The target is a BrnT family toxin from Bradymonadales.

Target sequence: MDTGYIWDERKYLMVQEKHGVTFAEVVDVMESEVSMYFEDPQGNPGRDMCVGPTKEGRMLQVIISDEDLPLYRIVTAFPASKEWQDEFKH

Starting nanobody, numbered sequentially along the chain: QVQLQESGGGLVQAGGSLTLSCAVSGLTFRRYAMGWFRQAPGKEREFVAAILPIRGRTYYTDSVKGRFTISRDNAKNTVFLQMNSLKPEDTAVYYCAAARNYRVDLINTEDLYDYWGQGTQVTVSS

Every structure here, like every gain, loss or lack of change in binding, is computed rather than measured.

## Design 1: I54R

The swap I54R replaces a CDR2 isoleucine that rests against the target's Tyr37 and Tyr72. The design is expected to be a weaker binder than the starting nanobody, which remains the template for further swaps. No reliable pose emerges, but a long, charged side chain probably suits this aromatic patch poorly.

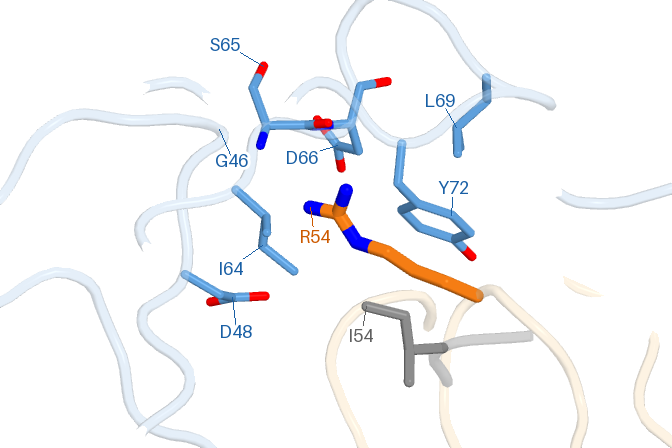
I54R overlaid on the earlier pose near target Ile64, Asp66 and Tyr72, with the old side chain gray, the new one orange and target residues blue. In every panel, a dashed line is a polar contact in that particular model; only those that persist from model to model count as bonds in the text.

## Design 2: R55G

R55G removes a CDR2 arginine that forms a salt bridge with target Glu31, a hydrogen bond to Tyr5 and a backbone hydrogen bond to Tyr72. A stronger binder is expected, and this becomes the template. Gly55 only grazes the target's Met1, Thr3 and Tyr72. The contacts do not explain the gain, though accommodating arginine may cost more than its bonds return.

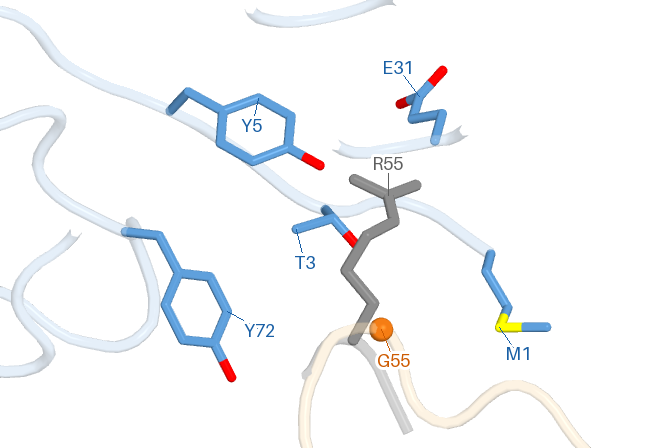
R55G beside target Tyr5, Glu31 and Tyr72.

## Design 3: G55L

G55L puts leucine in place of that lightly contacting glycine. The design is expected to bind about as well as the template, which keeps Gly55. Leu55 lies against target Tyr5 and Tyr72. Since the two residues fare alike, the earlier gain probably comes from losing arginine.

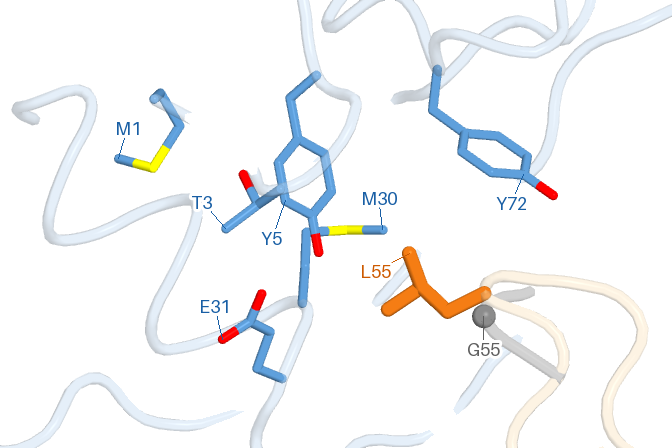
G55L near target Tyr5 and Tyr72.

## Design 4: I54F+Y102Q

I54F+Y102Q changes Ile54, which contacts target Tyr37 and Tyr72, and CDR3 Tyr102, which leans on Tyr37 and pairs with its backbone. This is expected to be a much weaker binder and is dropped. Its placement is uncertain. Disturbed packing around Tyr37 is plausible, but the two effects cannot be separated.

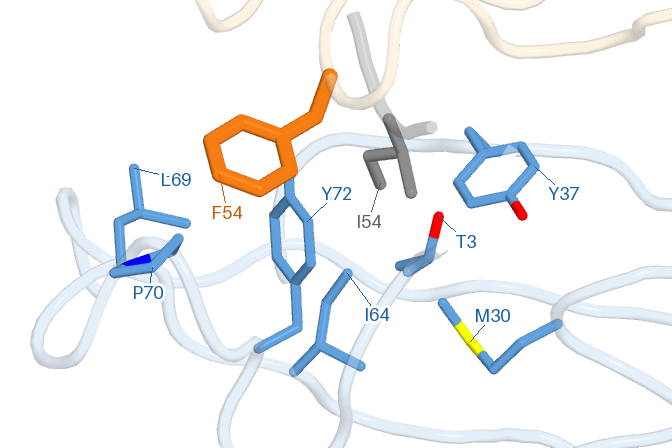
I54F overlaid on the earlier pose near target Tyr37, Ile64 and Tyr72.

## Design 5: I54D

I54D places an acid where isoleucine meets target Tyr37 and Tyr72. A weaker binder is expected, so Ile54 stays. Asp54 touches Thr3 and Tyr72 but leaves Tyr37, and the binder's Arg57 and Tyr59 lose their bonds to target Glu33, although Arg57 gains one to Tyr37. With either charge disfavored, this site appears to prefer a nonpolar residue.

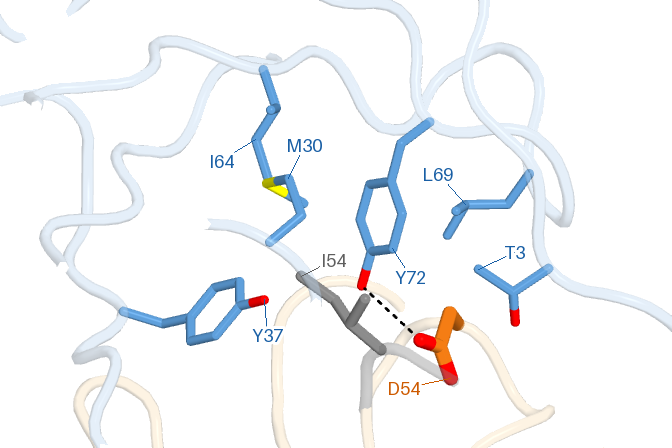
I54D among target Thr3, Tyr37 and Tyr72.

## Design 6: L106R

L106R replaces a CDR3 leucine that has no lasting contact with the target. The design is expected to be a stronger binder and becomes the template. Arg106 hydrogen-bonds to the backbone of target His90, and the binder's Arg103 gains packing against Phe88. The long polar side chain likely helps secure the end of the target chain.

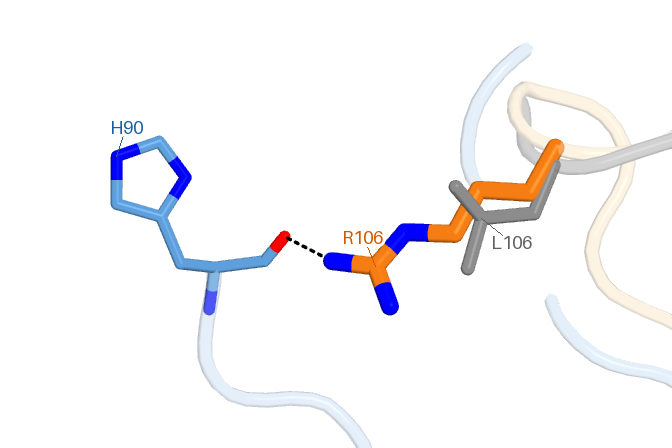
L106R with target His90.

## Design 7: G56D+L112D

G56D+L112D introduces aspartates in CDR2 and CDR3, at positions that do not consistently touch the target. The pair is expected to make a stronger binder, and both swaps enter the template. Neither aspartate makes a steady contact, so the gain is unexplained and cannot be assigned to either one.

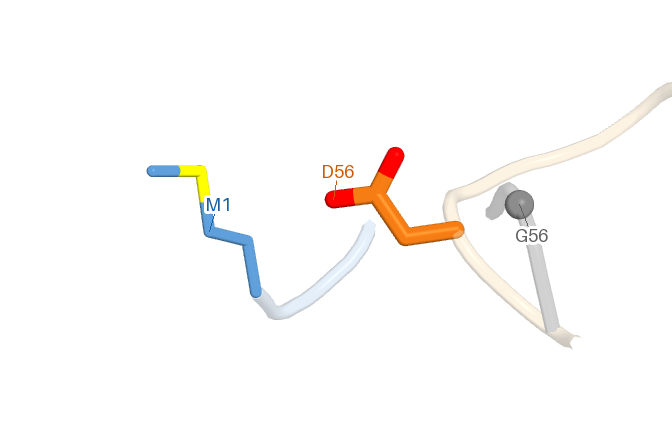
G56D with target Met1.

## Design 8: R30Y

R30Y replaces a CDR1 arginine that forms a salt bridge with target Asp66. Expected binding is about the same, and the template is retained. Tyr30 hydrogen-bonds to Asp66 and rests against it and Leu69, which may offset the lost charge pair. The binder's Arg31 gains a bond to the backbone of target Arg47, while Ile54 loses contact with target Ile64.

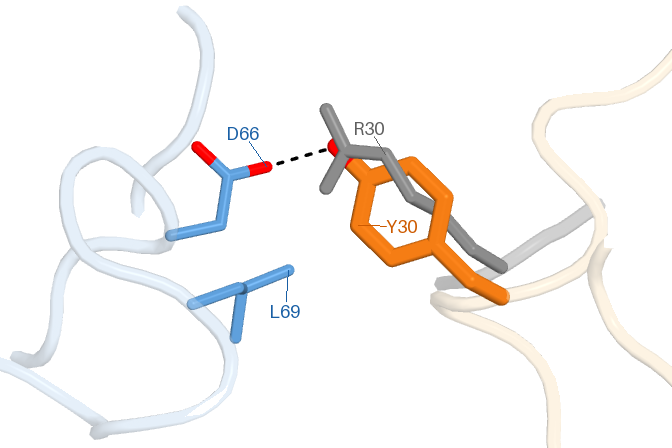
R30Y beside target Asp66 and Leu69.

## Design 9: R31D

R31D reverses the charge of a CDR1 residue that lies against target Gly46 and forms a salt bridge with Asp66. The result is expected to be a much weaker binder, and Arg31 stays. Asp31 sits close to Asp66, so repulsion probably replaces attraction.

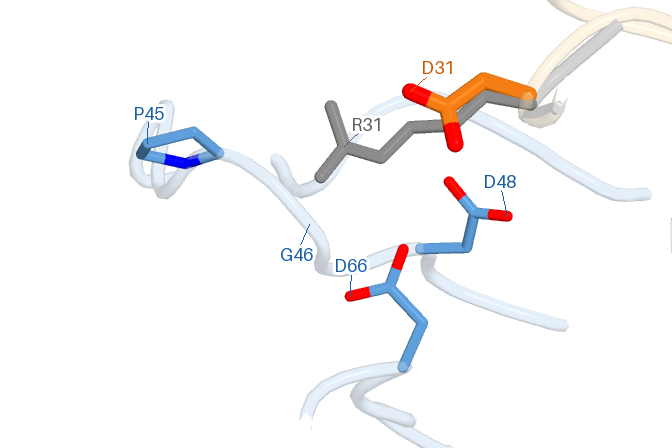
R31D near target Gly46, Asp48 and Asp66.

## Design 10: R100F+V104K

R100F+V104K alters CDR3 twice. Arg100 touches target Glu39 and forms a salt bridge with Asp48, while Val104 contacts Glu33 and Tyr37 and pairs with the backbone of Ser35. A much weaker binder is expected, and neither swap is kept. No dependable pose is obtained. Losing the salt bridge, crowding the valine site with lysine, or both could be responsible.

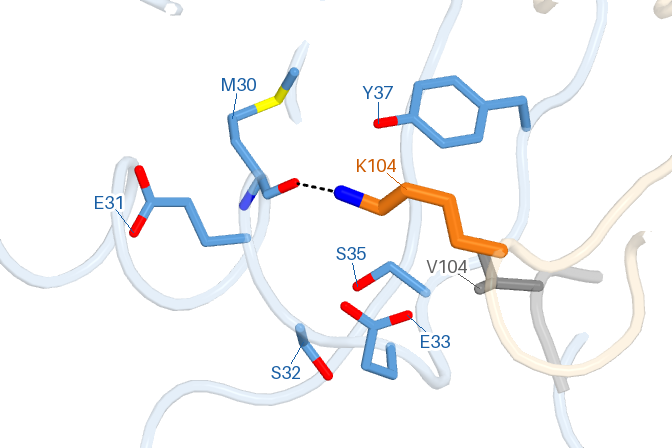
V104K near target Glu33, Ser35 and Tyr37.

## Design 11: N101W

N101W enlarges a CDR3 residue that sits against target Phe38 and hydrogen-bonds to the backbone of Glu39. The design is expected to be a much weaker binder, leaving the template unchanged. The complex cannot be modelled with confidence, but tryptophan is probably too bulky to reproduce asparagine's close polar contact.

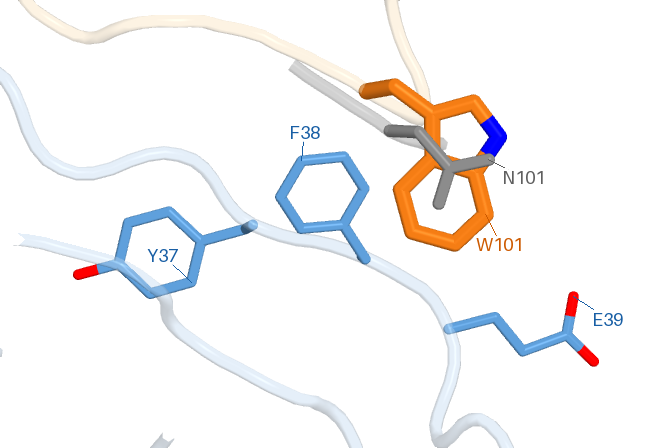
N101W beside target Phe38 and Glu39.

## Design 12: D105G

D105G removes a CDR3 side chain that touches target Val34, at a position whose backbone pairs with that of Glu33. This is expected to be a stronger binder and is the new template. Gly105 keeps the backbone bond. The binder's Arg103 trades its bond to the backbone of target Phe88 for a backbone bond and salt bridge with Glu87. Removing an acid near this acidic surface, or freeing the loop to adjust, may account for the gain.

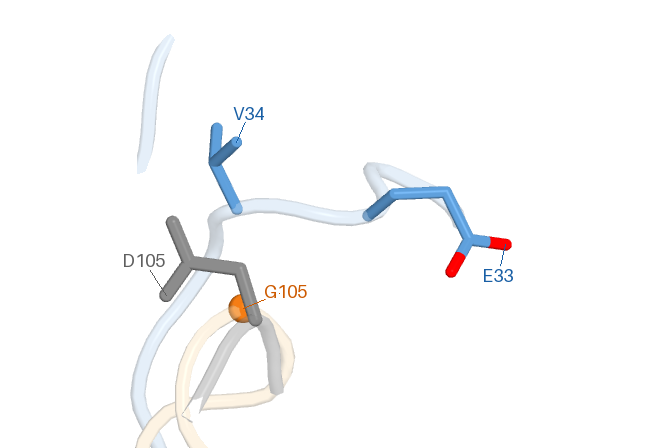
D105G beside target Glu33 and Val34.

## Design 13: R30Y

R30Y, now made in the Gly105 template, again removes the salt bridge to target Asp66. The design is expected to be neither a stronger nor a weaker binder, so Arg30 remains. Tyr30 again engages Asp66 and Leu69, while the binder's Arg31 adds bonds to target Asp48 and the Arg47 backbone. Position 30 therefore seems not to require a charge.

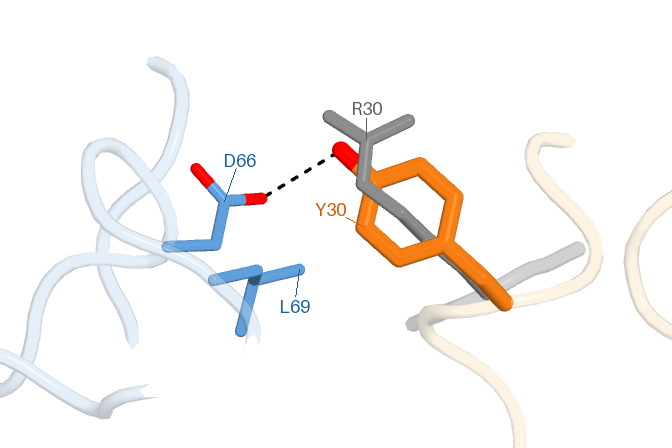
R30Y with target Asp66 and Leu69.

## Design 14: Y102R

Y102R replaces the CDR3 tyrosine that lies against target Tyr37 and pairs with its backbone. A much weaker binder is expected, and the swap is discarded. The pose is unresolved. Arginine could in principle make the same backbone bond, so the tyrosine side chain probably matters for holding this stretch in place.

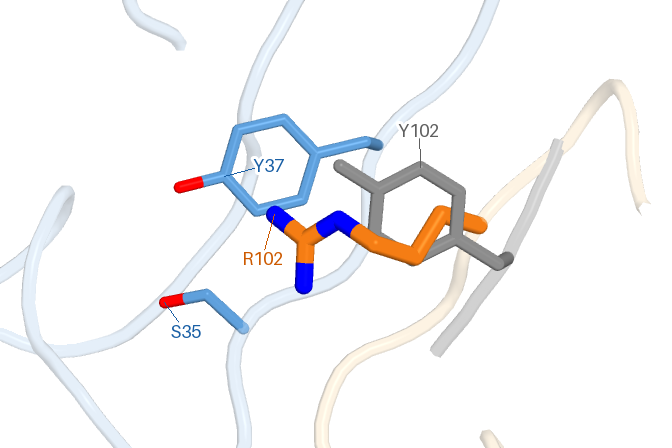
Y102R overlaid on the earlier pose near target Ser35 and Tyr37.

## Design 15: R100T

R100T shortens the residue that reaches target Glu39 and Asp48. The design is expected to be a much weaker binder, so the template keeps Arg100. Thr100 merely brushes Tyr37, and the binder's Arg31 and Arg57 lose their salt bridges to target Asp66 and Glu33. Arg100 appears to anchor the wider interface through its reach and charge.

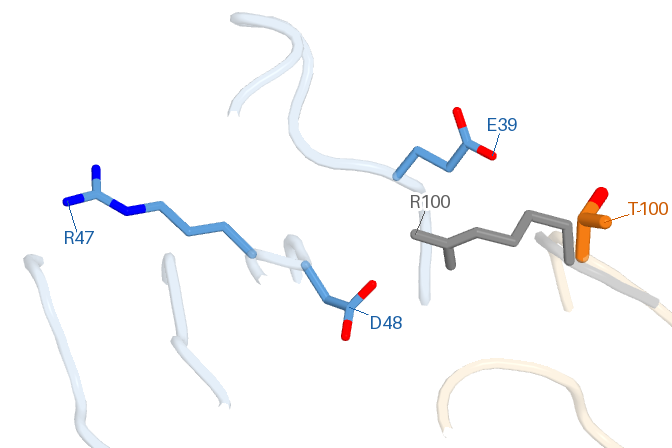
R100T near target Glu39 and Asp48.

## Design 16: R103L

R103L replaces a CDR3 arginine that contacts target Met36 and His90 and binds Glu87 through both its backbone and its carboxylate. This is expected to give a much weaker binder and is not kept. Leu103 retains only Met36, and the binder's Arg106 loses its bond to His90. Nonpolar packing alone seems insufficient.

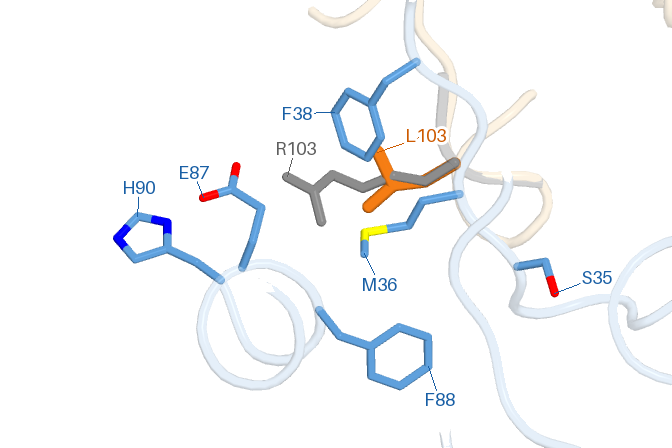
R103L among target Met36, Glu87 and His90.

## Design 17: R103E

R103E reverses the charge of the same arginine, which spans target Met36, Glu87 and His90. Again a much weaker binder is expected, and Arg103 stays. Glu103 contacts only Met36, and Arg106 again releases His90. Since neutral leucine also fares poorly, losing arginine's interactions is a likelier common cause than repulsion.

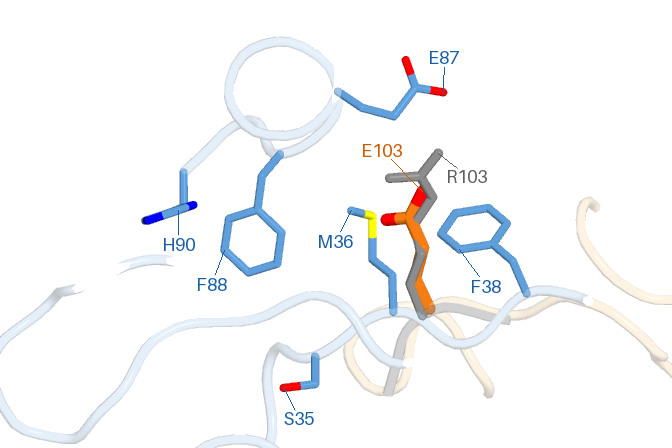
R103E among target Met36, Glu87 and His90.

## Design 18: R30N+Y102W

R30N+Y102W changes Arg30, the partner of target Asp66, and Tyr102, which lies along target Tyr37. The combination is expected to be a much weaker binder and is set aside. It yields no trustworthy pose. Earlier designs make position 102 the likelier cause, but neither swap is tested alone.

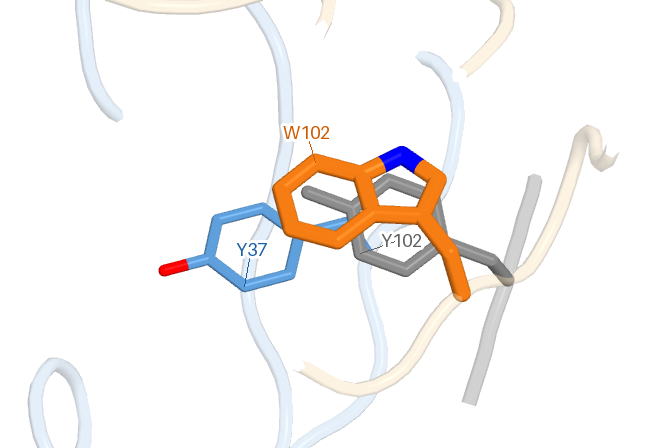
Y102W with target Tyr37.

## Design 19: R106L

R106L restores the original leucine in place of the arginine bonded to the backbone of target His90. A weaker binder is expected, and Arg106 is retained. Leu106 makes no lasting contact, and the binder's Arg103 loses its bonds to target Glu87. Together with the swaps at 103, this suggests that the two arginines support each other.

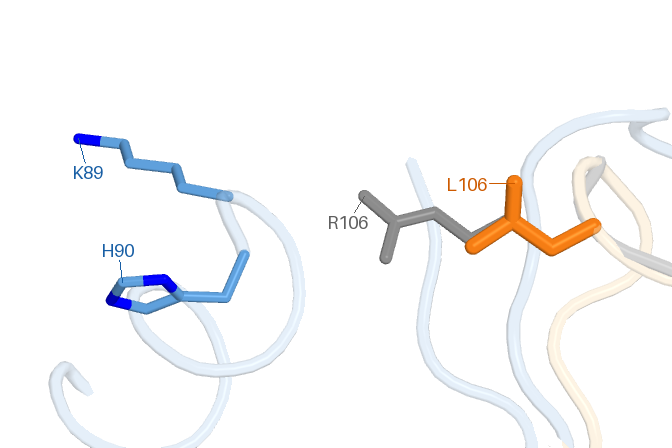
R106L near target Lys89 and His90.

## Final design

The best overall is design 12, which carries R55G+G56D+D105G+L106R+L112D. It is expected to be a much stronger binder than the starting nanobody, and its interface is modelled with confidence.

Final sequence: QVQLQESGGGLVQAGGSLTLSCAVSGLTFRRYAMGWFRQAPGKEREFVAAILPIGDRTYYTDSVKGRFTISRDNAKNTVFLQMNSLKPEDTAVYYCAAARNYRVGRINTEDDYDYWGQGTQVTVSS

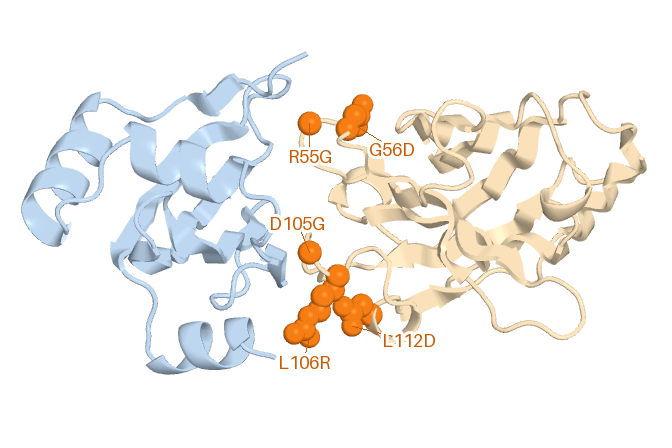
The final complex, with the target pale blue, the binder pale orange and side chains that differ from the start as orange spheres.

## What the target favors

The predictions favor a CDR3 that runs along target residues 33 to 39, with backbone bonds from binder positions 102, 104 and 105. They prefer asparagine over tryptophan at 101, tyrosine at 102 and glycine over aspartate at 105. Val104 and Ile54 supply nonpolar packing against target Tyr37, although valine is never replaced on its own.

Around this core, the predictions favor binder arginines at 31 for target Asp66, at 100 for Asp48, at 103 for Glu87 and at 106 for the His90 backbone. The binder's Arg57 and Tyr59 engage Glu33 but are untested. Position 30 accepts arginine or tyrosine, and position 55 does better with glycine or leucine than with arginine, so not every salt bridge is worth keeping. Asp56 and Asp112 are favored as a pair, for unclear reasons.

The predictions argue against either charge at 54, an acid at 31, added bulk at 101, and replacing Arg100, Tyr102, Arg103 or Arg106 with the residues tried.